# Shaping a nanobody against a cell wall hydrolase

A helical tyrosine stands out at this site on the cell wall hydrolase of Clostridium estertheticum, offering a nanobody both a ring to lean on and a backbone to hydrogen-bond with. All structures and binding effects described here are computed, not measured.

Target sequence, possibly a single domain: MNLLARLITAEAGGESYIAQVAVGAVVMNRVKSSSFPNSISAVINQKYNGSYQFTCVQNGNIKRPAPASDVKAALAAINGTNPIKNALFFNNGVKKSGSIKIGNMIFM

Starting nanobody: EVQLVESGGGQVETGGSLRLSCQASGSLSSLDVVAWFRQRPGKEREFVATIIIESGDTTYGSSVKGRFTISRDNAKSTVYLQMNSLKPEDTAVYYCYASWGSRDSWGQGTQVTVSS

This is the structural model for those sequences.
Amino acid sequence: MNLLARLITAEAGGESYIAQVAVGAVVMNRVKSSSFPNSISAVINQKYNGSYQFTCVQNGNIKRPAPASDVKAALAAINGTNPIKNALFFNNGVKKSGSIKIGNMIFM
Amino acid sequence: EVQLVESGGGQVETGGSLRLSCQASGSLSSLDVVAWFRQRPGKEREFVATIIIESGDTTYGSSVKGRFTISRDNAKSTVYLQMNSLKPEDTAVYYCYASWGSRDSWGQGTQVTVSS
């Protein structure tokens, strides 16, 4: 089961390949951080105050199948491809100082 | 829509150096990311290096860190990959990649061959 690939599809399915890799890299950065769970599944399914950290888990969009390109993006992120340094969060908001913008996504 | 043309590939001996160029059809300032990937014989395409155009921040694959350097020249709309201390395992087709907004583009690739 390609859980990370399905997360990437749900969060960045309409974005460039490198933005899709970047979403995967956020998950991998969290796995490495002592402030987060230490497995991909635990990070993706993490709750805070009773709510899932990723909306696509909460609303079920993570169940949608991932295309081959997002499977490749997930594998790239697992294998260490990281265009966003130590970023631990992303959204579609306005760029802030110190954040990295890739297409419509902001990484911080 | 953005066209990417790689050049600078060729044959070089182990320990040697090459500089690859990737010329974009428009201004680099219109791009978000430029990256180099490579495909070694019989392998999947793998990440080599990125540069975030706005900030100049760079990242590298673990197998090339310390040996390869990505850079750019905005006046020439060109991104470079300086490859030093080349090894036979660096033999691959090297691809330029660029993204802007939700779109992206790949170059045609340039062959690099490192002989022992």
């Amino acid at each position: 089961m390609n859980l990370l690939a399905r997360l990437i599809t749900a969060e960045a399915g309409g974005e460039s390949y490198i933005a899709q890799v970047a979403v995967g890299a956020v998950v991998m950065n969290r796995v490495k951080s002592s402030s987060f769970p230490n497995s991909i599944s635990a990070v993706i399914n993490q709750k805070y105050n009773g709510s899932y950290q990723f909306t696509c888990v909460q609303n079920g969009n993570i169940k949608r199948p991932a295309p081959a390109s997002d499977v490749k993006a997930a594998l790239a992120a697992i294998n260490g491809t990281n265009p966003i340094k130590n970023a631990l969060f992303f959204n579609n908001g306005v760029k802030k100082s110190g954040s990295i913008k890739i297409g419509n996504m902001i990484f911080m | 829509e953005v066209q990417l043309v790689e050049s600078g590939g060729g044959q070089v001996e182990t320990g040697g150096s090459l500089r690859l160029s990737c010329q974009a059809s428009g201004s680099l300032s219109s791009l978000d990311v430029v990256a180099w990937f490579r495909q070694r014989p019989g392998k999947e395409r793998e990440f080599v290096a990125t540069i975030i155009i706005e900030s100049g921040d760079t990242t590298y694959g673990s197998s090339v860190k310390g040996r390869f350097t990505i850079s750019r020249d905005n006046a020439k709309s060109t991104v470079y990959l300086q490859m030093n201390s080349l090894k036979p395992e660096d033999t691959a087709v090297y691809y330029c990649y660029a993204s802007w907004g939700s779109r992206d583009s790949w170059g045609q690739g340039t062959q690099v061959t490192v002989s022992s």

Numbering runs sequentially along each chain, without an antibody scheme. The tyrosine is target Y17, met by binder F37 in the framework and by Y97 and D104 in CDR3, the third binding loop. CDR1 reaches target I18, I102 and G103, while CDR2 lies near target P83, K85 and I100. Each step mutates the best design so far, called the baseline.

## Step 1: G101Y and S102M

Binder G101 and S102, in CDR3, only graze the target loops around E15 and G103. The G101Y/S102M variant is predicted to bind far less tightly than the baseline. No reliable complex emerges, perhaps because the gap cannot take such large side chains.

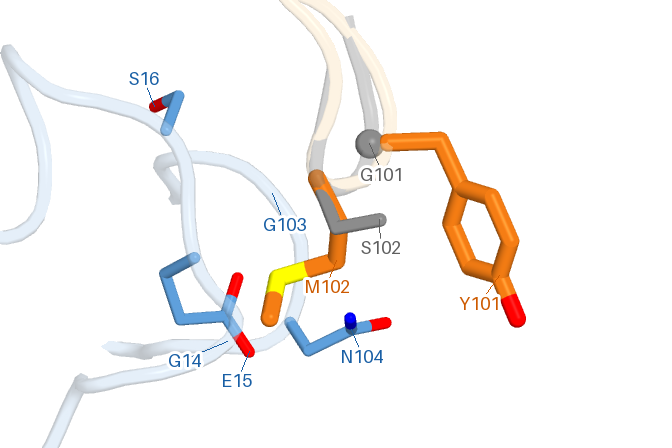
G101Y and S102M overlaid on the earlier complex, with old side chains gray, new ones orange, and target residues including E15, S16 and G103 blue. Only one of the repeated predictions is pictured each time, with dashes for its possible hydrogen bonds; the discussion ignores those that don't recur across predictions.

## Step 2: I52Y and D57P

In CDR2, I52 rests on target I100, and D57 forms a salt bridge with target K85. Assuming the binder acquires I52Y and D57P, the complex is expected to be more stable, and both enter the baseline.

Y52 spans target I100 and I102 and hydrogen-bonds to the backbone of target P83. P57 lies against target K85 and I100. Binder S55 gains a hydrogen bond to target K95 as E54 loses contact with it, and binder T59 loses its bond to the target N82 backbone. Broader nonpolar packing plausibly outweighs the lost salt bridge, though the credit belongs to the pair.

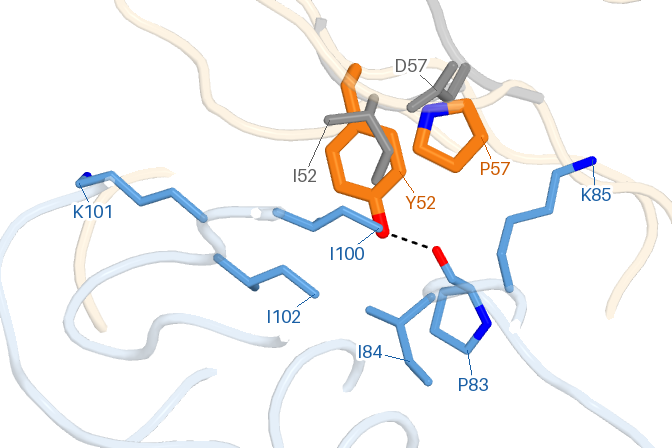
I52Y and D57P beside target P83, K85, I100 and I102.

## Step 3: Y52I and D104E

Y52I removes the ring that links target P83 to I100 and I102. D104E lengthens a CDR3 side chain that touches target S16 and bonds to the Y17 backbone. Provided both are present, the binder's predicted hold loosens sharply. The complex is too uncertain to inspect, but losing the tyrosine's contacts may contribute.

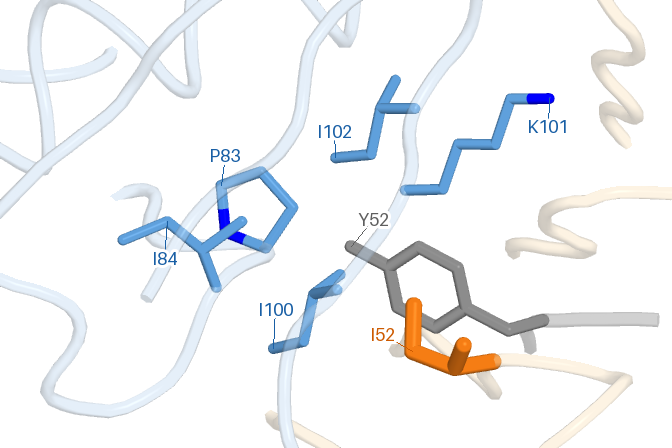
Y52I near target P83, I100 and I102.

## Step 4: T59Q and G101Y

T59 in CDR2 sits against target P83 and K85, while G101 skims target E15, S16 and G103. By prediction, this variant should bind much more weakly than the baseline. It finds no dependable placement, and the recurrence of G101Y suggests crowding, without clearing T59Q.

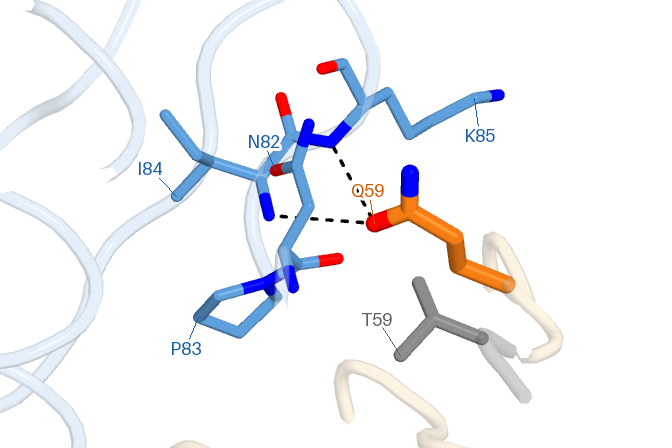
T59Q beside target N82 through K85.

## Step 5: P57D and S102D

Binder P57 covers target K85 and I100, and in this baseline S102 leans on target E15. With aspartate at both positions, the modelled complex is far less stable. D57 merely brushes K85 without recovering the salt bridge, and binder S55 loses its bond to target K95. D102 stays against E15, where like charges may repel.

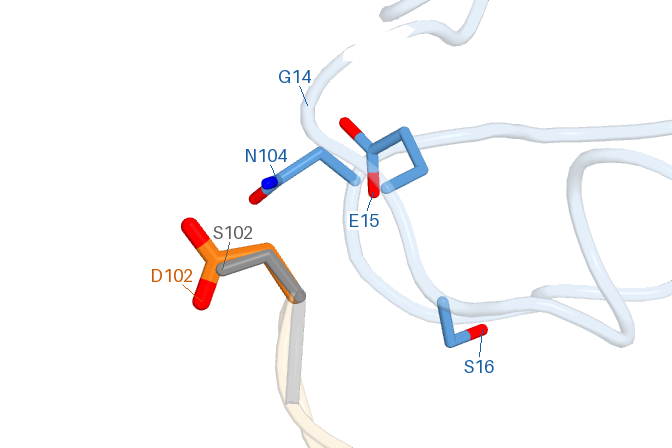
S102D among target G14, E15, S16 and N104.

## Step 6: A35S and P57F

A35 in CDR1 lightly touches target I18, and P57 meets target K85 and I100. Once A35S and P57F are present, the binder's grip is expected to slacken greatly. Its position becomes uncertain. A hydroxyl may suit nonpolar I18 poorly, or phenylalanine may overfill the proline's space.

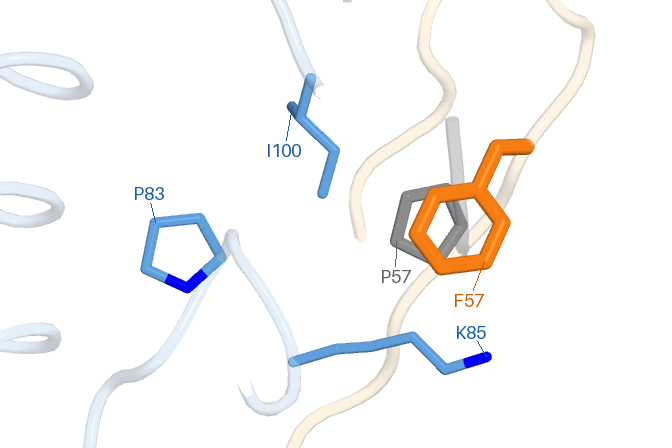
P57F near target P83, K85 and I100.

## Step 7: Y52H and D104Q

Binder Y52 and D104 hydrogen-bond to the target backbone, at P83 and Y17 respectively. The Y52H/D104Q variant is computed to bind far less tightly than the baseline. No trustworthy arrangement results. Histidine's shorter reach and glutamine's altered length and charge could each disturb these bonds.

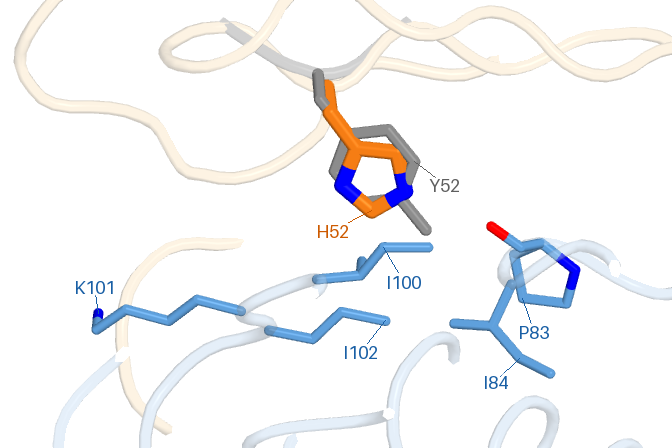
Y52H overlaid on the earlier complex, near target P83, I100 and I102.

## Step 8: S102N and D104T

Both mutations fall in CDR3, where S102 touches target E15 and D104 engages target S16 and Y17. If the binder takes both, the predicted stability of the complex drops steeply. The new contacts cannot be read reliably, but threonine may be too short to reach the Y17 backbone.

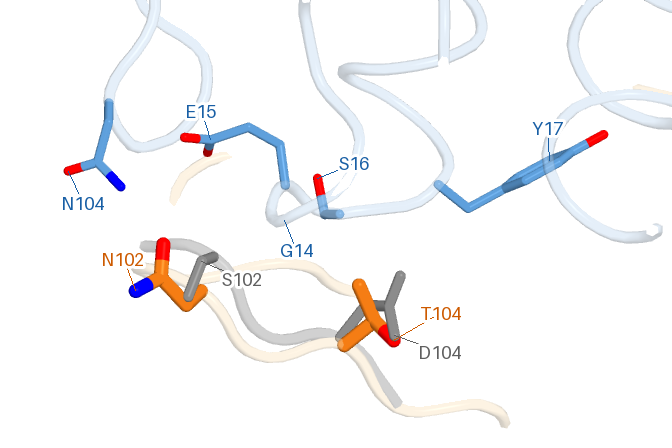
S102N and D104T overlaid on the earlier complex, beside target E15, S16 and Y17.

## Step 9: T59I and S99A

Binder T59 contacts target P83 and K85, while S99 in CDR3 grazes target S16 and I18. Provided T59I and S99A are present, the predicted hold tightens, and both join the baseline.

I59 keeps the threonine's partners and adds target I84, while A99 remains peripheral. Elsewhere, binder D32 gains a salt bridge to target K101, and binder V33 loses its packing against target I102. Exchanging a hydroxyl for more hydrocarbon probably suits the loop around P83, although S99A may also contribute.

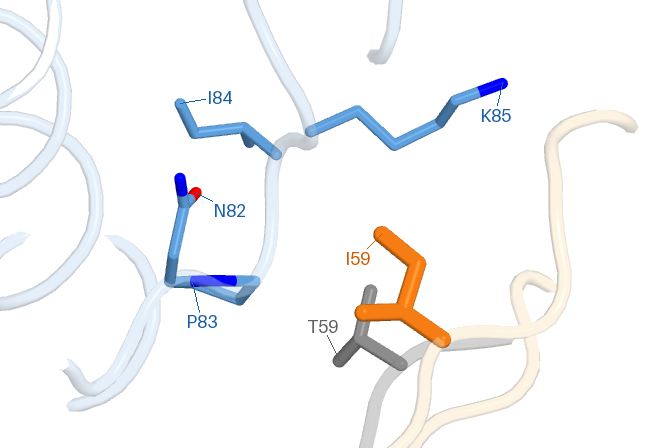
T59I alongside target P83, I84 and K85.

## Step 10: Y52L and G101M

Binder Y52 bridges target P83, I100 and I102, whereas G101 scarcely meets target E15 and G103. This variant is expected to bind much less tightly than the new baseline. The binding geometry is unresolved. Leucine cannot supply the tyrosine's hydrogen bond, and methionine may crowd CDR3.

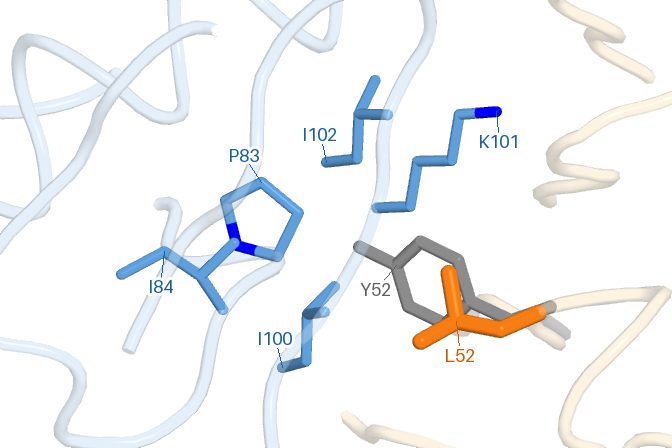
Y52L facing target P83, I100 and I102.

## Step 11: D32K and G101E

D32 in CDR1 pairs with target K101 and bonds to the target G103 backbone. Binder G101 lies close to target E15. Assuming the binder acquires D32K and G101E, the computed complex is far less stable. No convincing fit appears, possibly because each mutation brings a charge near a like charge on the target.

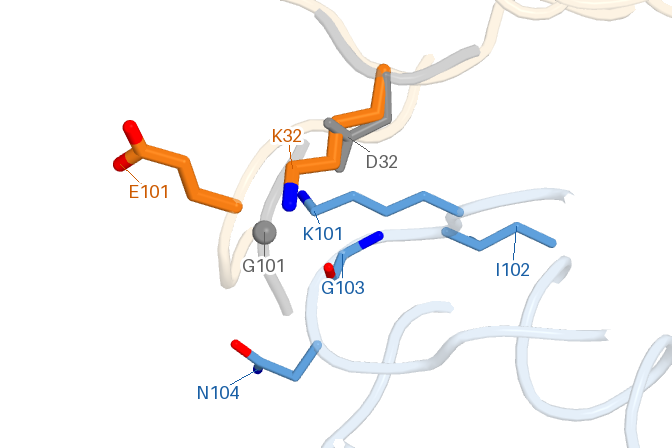
D32K and G101E overlaid on the earlier complex, with target K101 through N104.

## Step 12: V33I and S102T

V33 in CDR1 rests on target I18, and S102 now only skirts target G14 through S16 and N104. With V33I and S102T in place, the modelled hold loosens. I33 reaches target I18 and I102, and T102 presses on target E15, but binder D32 loses both its salt bridge and its backbone bond. The added bulk seems to buy packing at the expense of polar contacts.

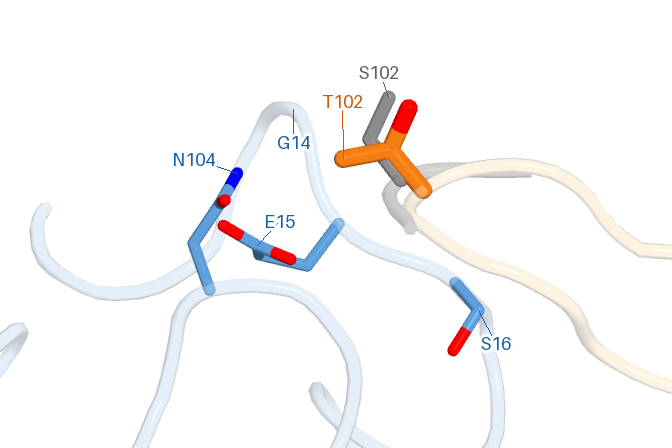
S102T near target G14, E15, S16 and N104.

## Step 13: Y52Q and I59M

Binder Y52 and I59 both meet target P83, with Y52 extending to target I100 and I102 and I59 to target I84 and K85. The Y52Q/I59M variant is predicted to bind far more weakly than the baseline. It cannot be placed with confidence, and flexible side chains may be poor substitutes for a flat ring and a branched one.

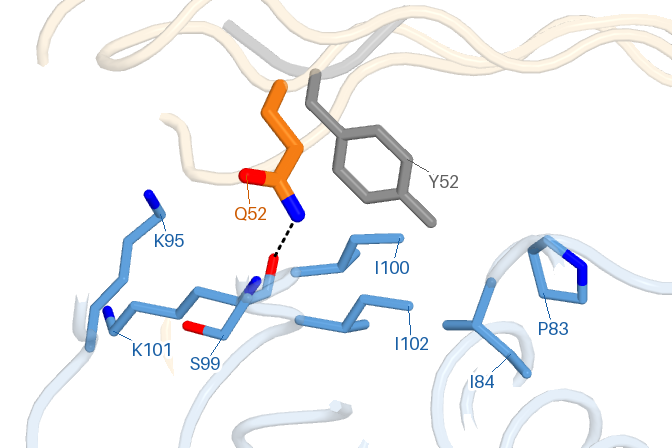
Y52Q among target P83, K95, I100 and I102.

## Step 14: V33A and T50V

Binder V33 sits against target I18, while T50 in CDR2 only brushes target I18 and P83. Given V33A and T50V, the complex is expected to be more stable, and the pair is carried forward.

A33 has no lasting target contact, and V50 takes over the packing against I18. Binder F47 gains contact with target P83, and S102 settles against target E15. Valine resembles threonine in shape but lacks its hydroxyl, which likely suits this nonpolar spot, and the smaller alanine may make room. Neither mutation is tested alone.

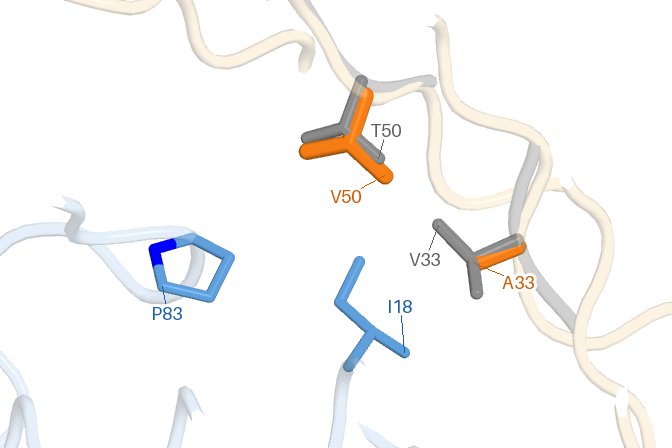
V33A and T50V beside target I18 and P83.

## Step 15: Y52I and D104E

This pair returns on the updated baseline, where Y52 still bonds to target P83 and D104 to target Y17. Provided both mutations are present, the predicted hold weakens greatly.

This time the contacts are readable. E104 keeps the aspartate's interactions, but I52 retains only target I100. Binder Y97 also loses its packing against target Y17, as does S102 against target E15. Removing the tyrosine is a likely cost, though the longer glutamate may also shift CDR3.

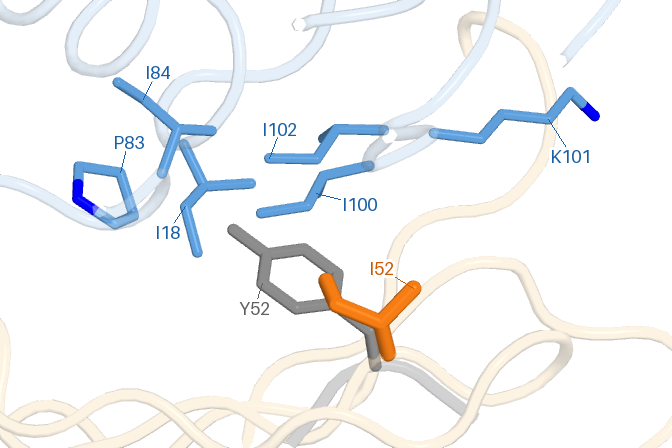
Y52I with target I18, P83, I100 and I102.

## Step 16: D32T and S102A

Binder D32, now without its salt bridge, bonds to the target G103 backbone, and S102 touches target E15. By prediction, the D32T/S102A variant should bind less tightly than the baseline. T32 and A102 preserve both interactions, so the contacts do not explain the decline.

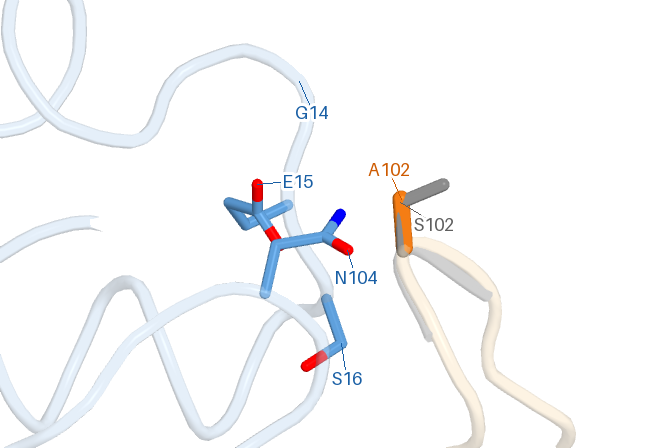
S102A beside target G14, E15, S16 and N104.

## Step 17: Y52D and D104T

Binder Y52 covers target I100 and I102, and D104 holds the target Y17 backbone. Assuming the binder acquires Y52D and D104T, the modelled complex is much less stable. No clear binding mode remains. A charge beside isoleucines is probably costly, and threonine may again fall short of Y17.

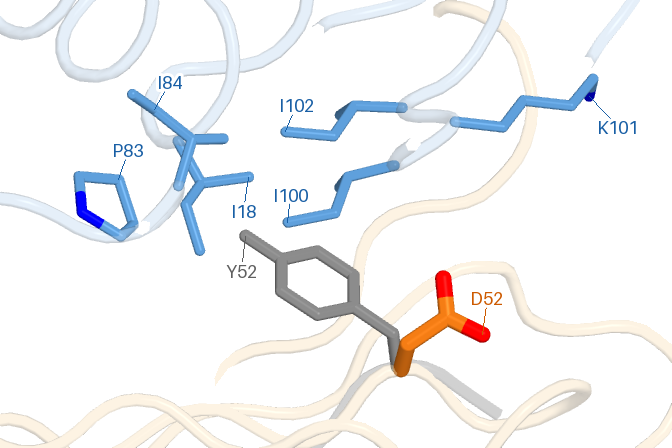
Y52D overlaid on the earlier complex, near target P83, I100 and I102.

## Step 18: D32W and Y52F

Binder D32 and Y52 bond to the target backbone at G103 and P83 respectively. With D32W and Y52F present, the hold is predicted to loosen markedly. The binder's orientation is uncertain. Phenylalanine keeps the ring but lacks the hydroxyl, hinting that the hydrogen bond matters, although the bulky tryptophan could equally be responsible.

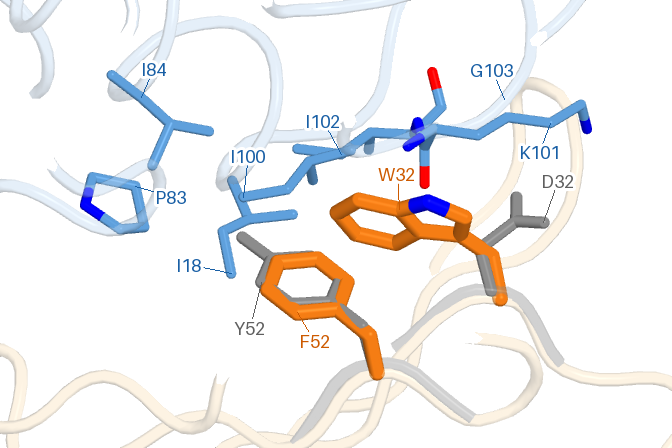
D32W and Y52F overlaid on the earlier complex, with target P83, I100, I102 and G103.

## The design with V33A, T50V, I52Y, D57P, T59I and S99A

The best design is the baseline set in step 14. Its interface is modelled with confidence, and it is predicted to bind far better than the starting nanobody.

Final sequence: EVQLVESGGGQVETGGSLRLSCQASGSLSSLDAVAWFRQRPGKEREFVAVIYIESGPTIYGSSVKGRFTISRDNAKSTVYLQMNSLKPEDTAVYYCYAAWGSRDSWGQGTQVTVSS

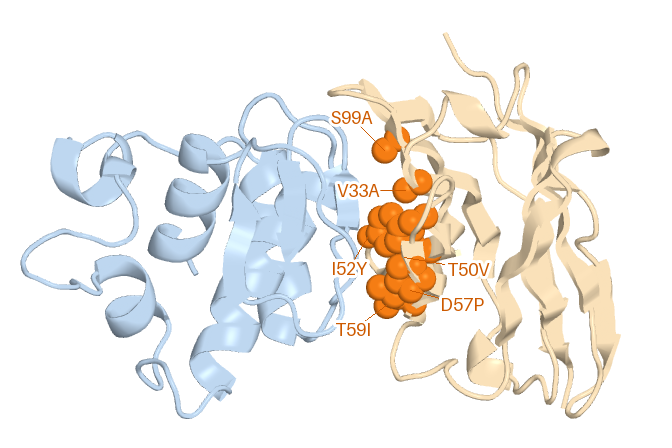
The whole final complex, with the target pale blue, the binder pale orange, and side chains that differ from the start as orange spheres.

## What this target wants from a binder

The predictions favor a largely nonpolar CDR2 face: binder V50 against target I18, P57 against target K85 and I100, and I59 along target P83 through K85. At binder position 52 they favor tyrosine, which both covers target I100 and I102 and bonds to the P83 backbone. Alanines at binder positions 33 and 99 accompany these gains.

Around target Y17, the favored design keeps aromatic binder residues F37 and Y97 and the hydrogen-bonding D104. Binder F47 covers target T81 and P83, and D32 holds the target G103 backbone.

The predictions disfavor replacing binder Y52, P57, D32 or D104, enlarging binder G101, exchanging the small, polar S102, or placing like charges near target E15 and K101. Because every mutation comes with a partner, these preferences are firmer for the combinations than for any single residue.